Researcher: The target is a DUF7742 domain-containing protein from Paracoccaceae, possibly a single domain of it: MREITQGDIRAAARVMLAHPQDQWQGVMQQMLYQAHCADCCRKALGVVHPRLGNGTLMSVALARQPVSEPLPSDQDYLVAIQAVIAAVLDWRAGRQR

The starting design is a 63-residue minibinder: MSEEVKEFIEIIREFLKVFPKDPKKLKELKKQLKEFAKDIGFSPEELKELEEEFEKFKDELAN

Predicted complex (target, then binder):
């Protein structure tokens, strides 16, 4: 998977806000999985995935109709960002086992 | 077949629709996909299933 930056985290958080909170872990895992698969294929093939994009979390998130970006102080947005960061860290830890 | 394996196969199928017919690139794709599947913990049976599906896709592209 390509390097995850603040823009990627914000886009994924905006996807979380379009879903009930009890679905966030599943949606986040699916997005990370899809981004990683697309990145592997891009590296091997030199081709951008027609649905999943260029192997960034942002590309996957933007394809999922994220909500408009809330104010940075919005509490629900901060909670979503926290959940995204936690999922990214868990994904990286699981991958290094 | 697990949900993760189904998703992975669907992603591969979508790539193969736009993939250049180049045996060297197909070999590299297979290598990268096997490494990814091992990293996420696919069982030996799941890895064999992925290889079988990939060879079917290669045969379809050759025809």
């Amino acid at each position: 998977m390509r390097e995850i930056t603040q823009g990627d985290i914000r886009a994924a958080a905006r996807v979380m806000l379009a879903h009930p909170q009890d679905q966030w872990q599943g949606v986040m895992q699916q997005m990370l999985y899809q981004a990683h698969c697309a990145d592997c294929c891009r590296k091997a093939l030199g081709v951008v995935h027609p649905r999943l994009g260029n192997g960034t979390l942002m590309s996957v998130a933007l394809a999922r109709q994220p909500v408009s970006e809330p104010l940075p102080s919005d509490q629900d947005y901060l909670v979503a960002i926290q959940a995204v960061i936690a999922a990214v860290l868990d994904w990286r830890a699981g991958r290094q086992r | 077949m697990s949900e993760e394996v189904k998703e992975f196969i669907e992603i591969i199928r979508e790539f193969l629709k736009v993939f250049p017919k180049d045996p060297k690139k197909l070999k590299e794709l297979k290598k990268q996909l096997k490494e990814f599947a091992k990293d996420i913990g696919f069982s030996p049976e799941e890895l064999k299933e992925l290889e079988e599906e990939f060879e079917k896709f290669k045969d379809e592209l050759a025809n």

What is the site like?

Modeller: The target's helices contribute Q30, Y33, Q34, H36, C37, C40, C41, K43, A44, L45, W91 and R95, and a loop adds V47 through L52. Every structure here, and every verdict on whether a change strengthens, weakens or preserves binding, is computed rather than measured. Each candidate is compared with the working design, the best so far. Initially that is the starting sequence, which has no reliable placement on the target.

Researcher: Would F8L/I11N/E28Y in the binder help or hurt the interaction?

Modeller: Hurt, by prediction. Helix 1 loses an aromatic ring and trades a hydrophobic isoleucine for a polar amide, while helix 2 gains a tyrosine. Neither design docks convincingly, so contacts cannot explain the result.

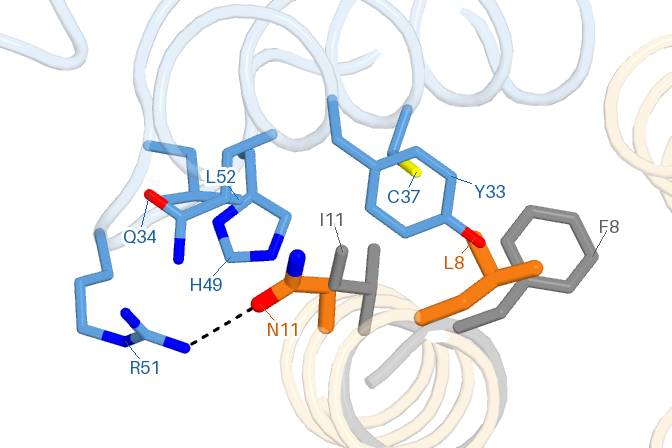
I11N and F8L are shown near target Y33, C37 and H49, with old side chains gray, new ones orange and target residues blue. In every panel, a dashed line is a polar contact in that particular model; the description keeps to bonds found in a majority of the models.

Researcher: Which way does binding move with E7W/E14Y/F36M?

Modeller: Downward, in the model. Two acids on helix 1 become bulky aromatics, and a ring on helix 2 becomes a flexible methionine. With no trustworthy pose, the cause stays open.

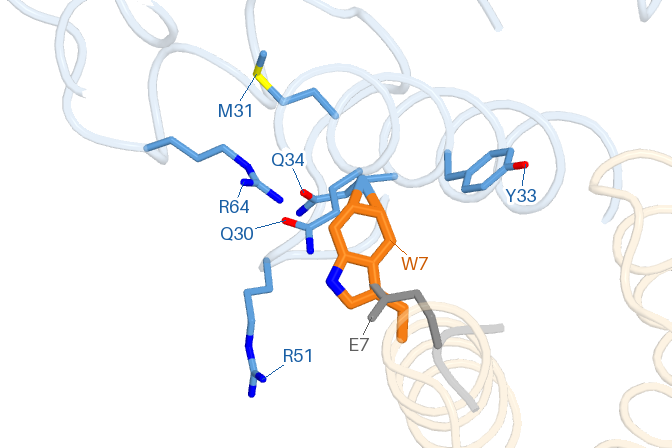
E7W is shown with target Q30, Y33 and Q34.

Researcher: Is E4F/E14T/K25W worse than the working design?

Modeller: Yes, it is predicted to be worse. Three charged side chains give way to two aromatics and a small threonine. The added hydrophobic surface does not settle the binder onto the target.

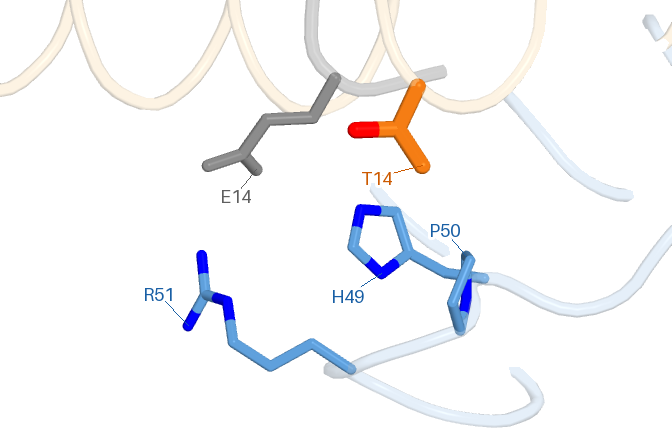
E14T appears beside target H49, P50 and R51.

Researcher: Does E14M/L33M help or hurt?

Modeller: It is expected to hurt. Methionine removes a charge on helix 1 and replaces a branched side chain on helix 2. There are still no dependable contacts to interpret.

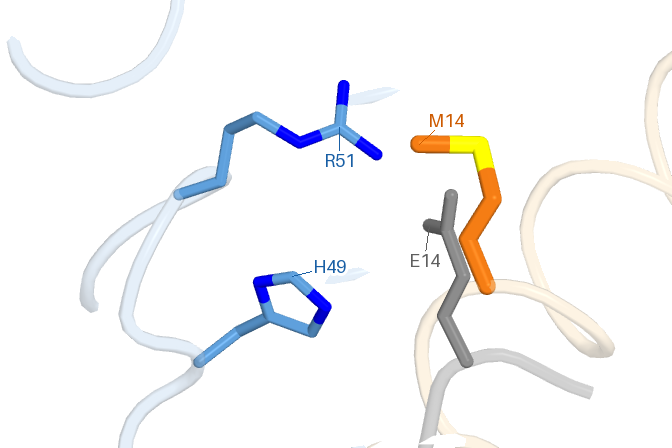
E14M is drawn with target H49 and R51.

Researcher: In which direction does I11F take binding?

Modeller: Predicted binding deteriorates. This helix 1 position stays hydrophobic but becomes larger and flatter, so shape may matter, though no reliable pose supports that inference.

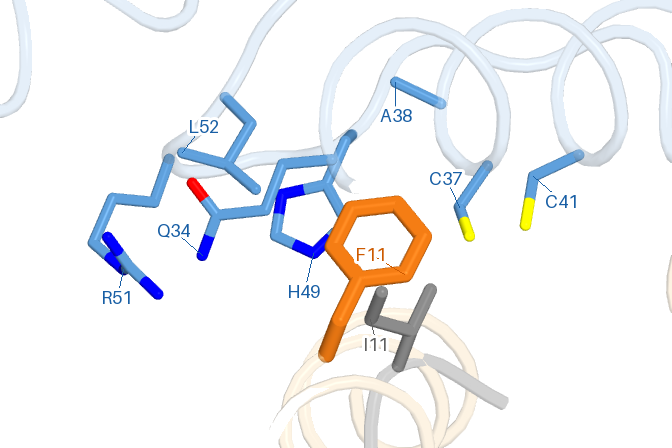
I11F is shown among target Q34, C37, H49 and L52.

Researcher: Is E4L/F8Y/E14D a worse binder?

Modeller: No, it is computed to be about equivalent. Helix 1 swaps an acid for leucine, gains a ring hydroxyl and has another acid shortened. Placement remains uncertain, and the starting sequence is still the working design.

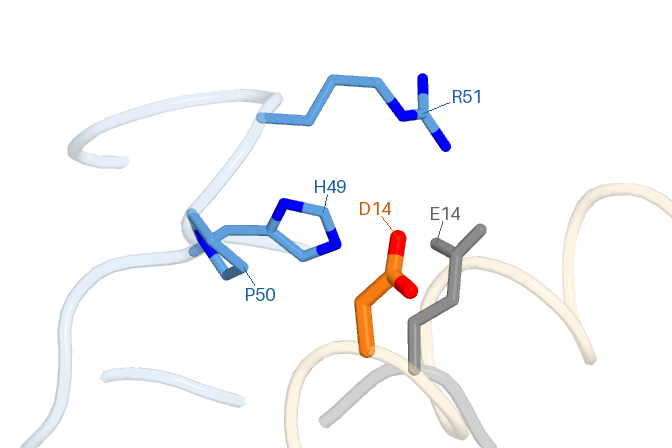
E14D appears with target H49, P50 and R51.

Researcher: Would E4R help or hurt?

Modeller: It helps in the prediction, and this becomes the working design. The binder now takes a defined pose, with R4, early in helix 1, making a backbone hydrogen bond to target Y33. Replacing a negative side chain with a long positive one may suit this end of the site, although R4 shows no salt bridge.

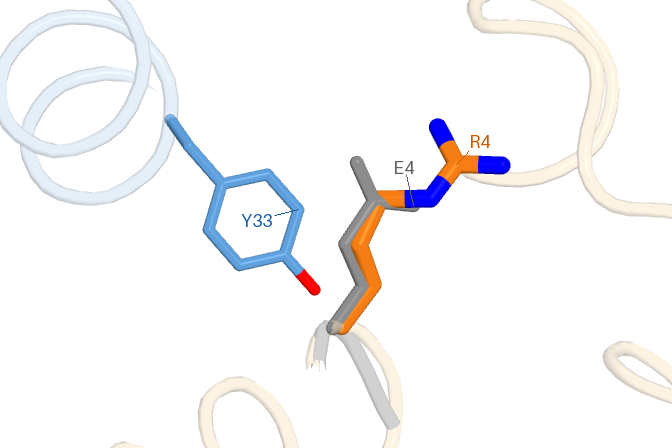
E4R is shown beside target Y33.

Researcher: With R4 in place, which way does Q32L shift binding?

Modeller: There is no clear predicted shift, so Q32 stays. On helix 2, the glutamine only grazes target C40, K43 and A44, whereas leucine rests against A44. Binder F15 gains contact with target R42, but binder I40 loses target W91, so the changes may cancel.

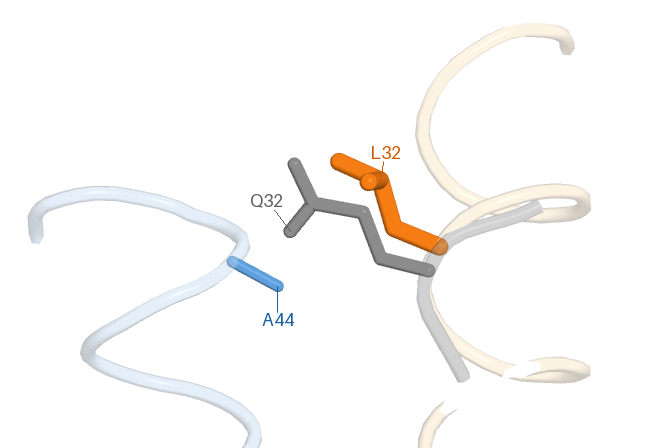
Q32L is shown with target A44, the old binder laid onto the new pose.

Researcher: Is L16M worse than the working design?

Modeller: No, it is modelled as equivalent and is not kept. L16 on helix 1 just brushes target L45, and methionine makes no lasting contact. There seems to be little interaction here to lose.

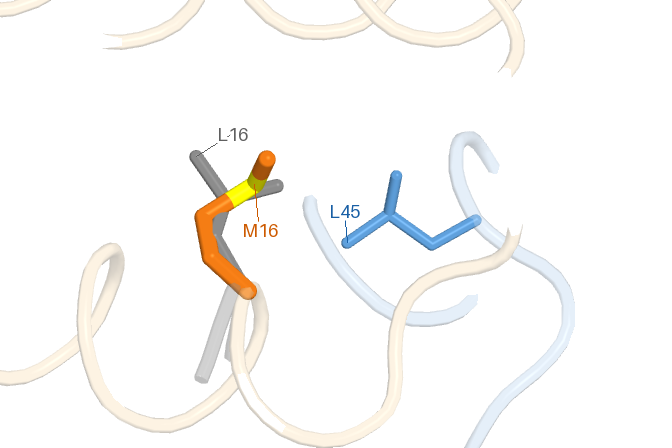
L16M is drawn with target L45.

Researcher: Does R4K help or hurt?

Modeller: Neither, really, by prediction, so R4 remains. Lysine keeps the backbone hydrogen bond to target Y33 and also lies against that residue. Meanwhile, binder L29 loses its packing with target C41 and A44, as does binder F36 with Y33. Either long, positive side chain appears acceptable.

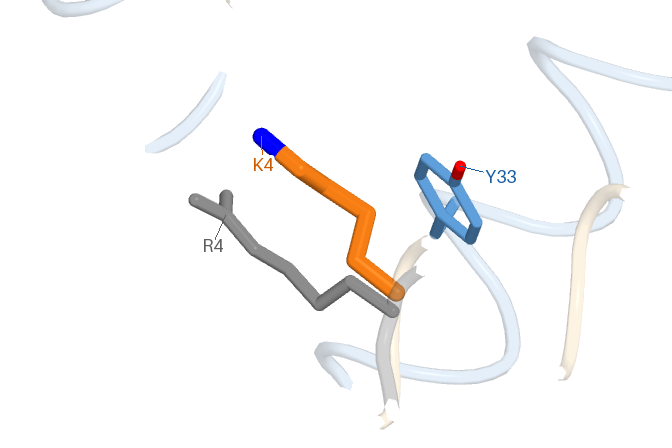
R4K appears beside target Y33.

Researcher: Where does binding go with F15V/F36Y?

Modeller: Down, according to the model, and the pose becomes uncertain. In the working design, binder F15 covers target C41, L45 and V47 through H49, while binder F36 sits against target Y33, H36, C37 and W91. Valine shrinks the first side chain, and tyrosine adds a hydroxyl that could be costly to bury at the second. Either could be responsible.

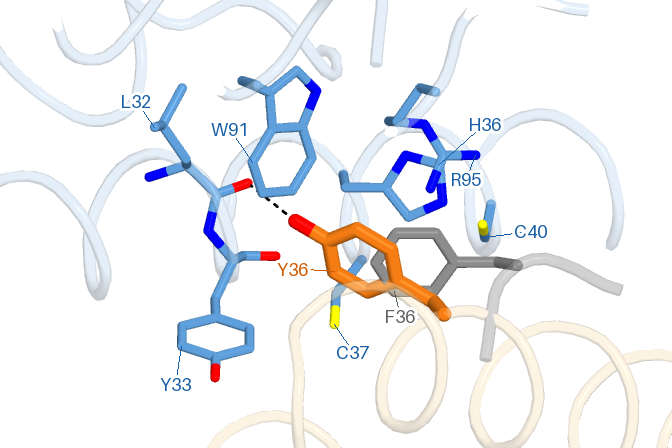
F36Y is shown among target Y33, H36, C37 and W91.

Researcher: Is V18E/D39E/E51D worse at binding?

Modeller: Yes, predicted binding is worse, with no reliable pose. Beforehand, binder V18 rests on target P50, D39 skims target R95, and E51 on helix 3 has no stable target contact. Putting a charge against proline's nonpolar ring is a plausible cause, but this candidate does not isolate it.

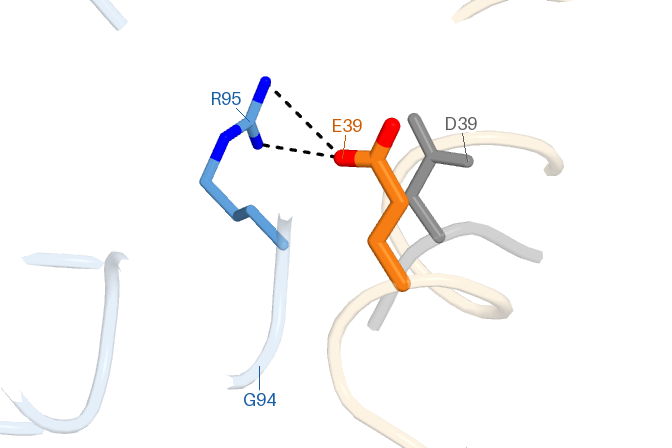
D39E is drawn with target G94 and R95.

Researcher: Would F8L/Q32E/D39E help or hurt?

Modeller: It is predicted to help, and all three mutations join R4 in the working design. Binder L8 keeps the phenylalanine's contact with target C37 but gives up Y33, and E32 only grazes target C40 and K43. E39 forms a salt bridge with target R95, probably because glutamate reaches one carbon farther than aspartate. That may explain the gain, but both D39E and F8L also occur in losing candidates, so the credit belongs to the combination.

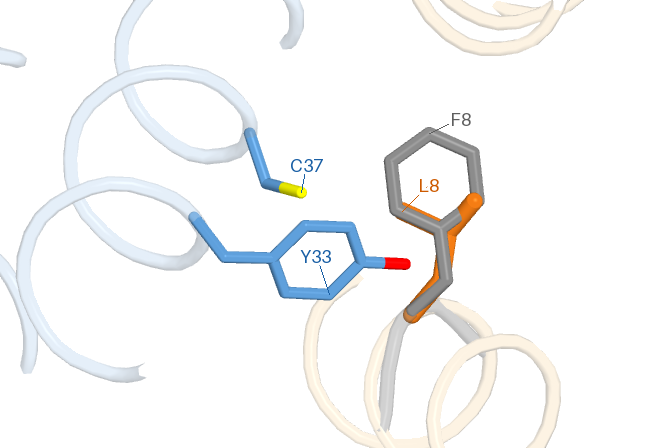
F8L is shown with target Y33 and C37.

Researcher: Which way does I11V move binding?

Modeller: Sharply downward in the prediction. Binder I11 nestles against target Q34, C37 and L52 and makes a backbone hydrogen bond to H49, linking the target's helix and loop. With valine, just one carbon smaller, the defined pose disappears. Since phenylalanine also fares worse in the starting design, the position seems to need a close fit.

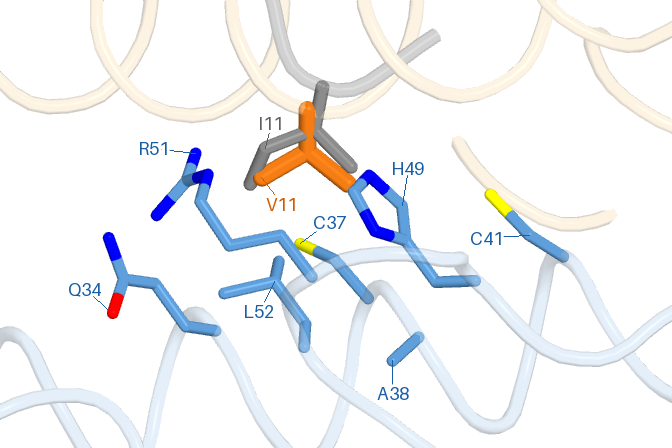
I11V appears among target Q34, C37, H49 and L52.

Researcher: Is L29E worse than the working design?

Modeller: Yes, it is computed to be far worse. Binder L29, on helix 2, lies on target C41, A44 and L45, whereas the glutamate variant has no dependable placement. That nonpolar patch probably offers a carboxylate nothing in return for the water it must shed.

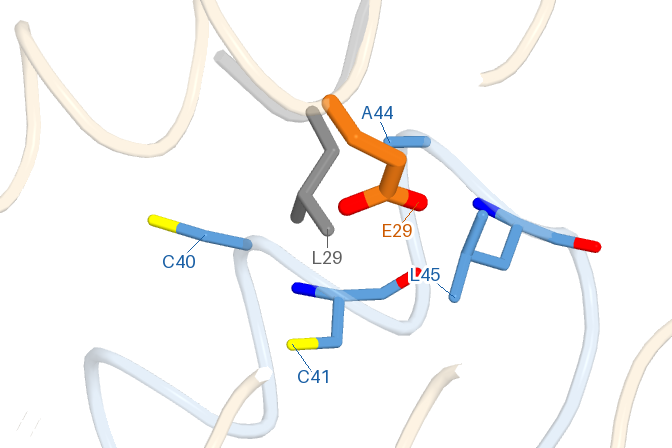
L29E is shown with target C40, C41, A44 and L45, the variant laid onto the earlier design's pose.

Researcher: Does F15A/E32L help or hurt?

Modeller: It helps greatly in the model, and both mutations are carried forward. Alanine retains only target C41 from the phenylalanine's broad footprint, while L32 packs against target C40, which glutamate hardly reaches. Binder I11 gains packing with target H49, V18 with target V47, and L29 with target C40. In exchange, I11 loses target Q34, and binder E14 loses its hydrogen bond to H49.

Removing the ring may let its neighbours settle closer, and leucine may suit the nonpolar surface better than an acid. Q32L makes little predicted difference earlier, but it starts from a different residue in a different design, so alanine cannot take sole credit.

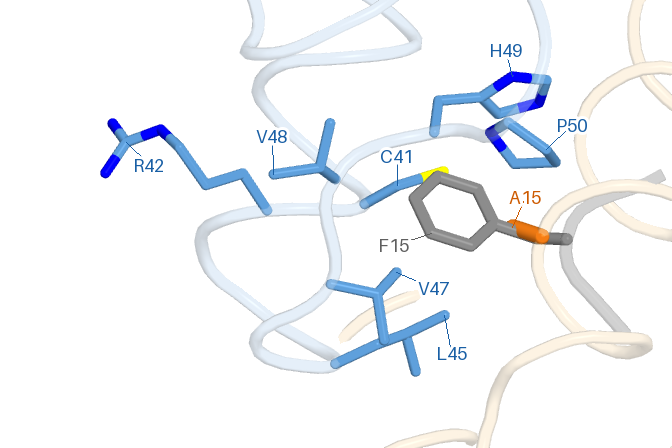
F15A is drawn with target C41, L45, V47 and H49.

Researcher: In which direction does F36I take binding?

Modeller: Steeply downward, by prediction, so F36 stays. Isoleucine touches target H36 and C40 but gives up the ring's contacts with Y33, C37 and W91. Farther along helix 2, binder K25, E28 and L29 lose target L45, A44 and C40, respectively. This suggests that the ring helps seat the whole helix.

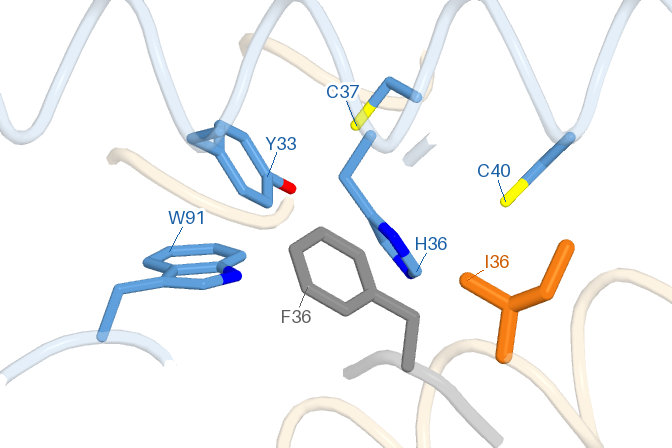
F36I is shown among target Y33, H36, C37, C40 and W91.

Researcher: Which design is best overall?

Modeller: The one carrying E4R/F8L/F15A/Q32L/D39E, which has a confidently modelled interface and is predicted to bind far better than the start: MSERVKELIEIIREALKVFPKDPKKLKELKKLLKEFAKEIGFSPEELKELEEEFEKFKDELAN

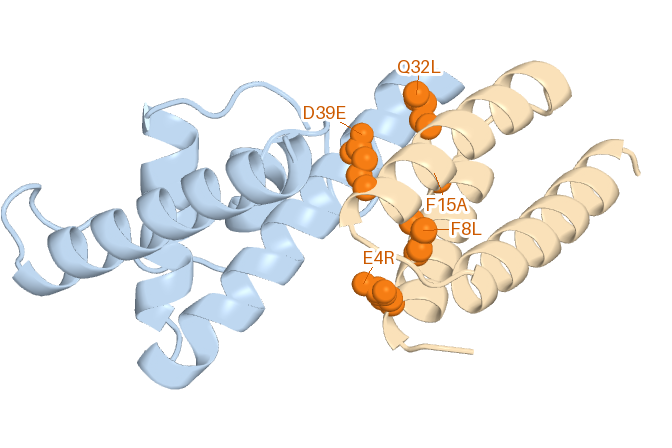
The final complex shows the target in pale blue and the binder in pale orange, with side chains that differ from the start as orange spheres.

Researcher: What does this target want from a binder?

Modeller: The predictions favor two helices presenting a closely fitted hydrophobic face. The clearest requirements are isoleucine at binder position 11, against target C37, H49 and L52; leucine at 29, against target C40, C41, A44 and L45; and phenylalanine at 36, against target Y33, H36, C37 and W91. A small alanine at 15 is favored together with leucine at 32. Binder L8, V18, F19, L33 and I40 extend this face, though their individual contributions are untested.

Around it, the predictions favor polar partners: arginine or lysine at binder position 4, near target Y33, and glutamate at 39, reaching target R95. Binder E7 hydrogen-bonds to target Q30 and Q34, and binder E14 pairs with target R51, although none of these glutamates is tested alone.

They argue against resizing I11, placing an acid at position 29 or replacing the ring at 36 with a branched side chain. Extra aromatic bulk brings no predicted gain in these candidates, so fit appears to matter more than size.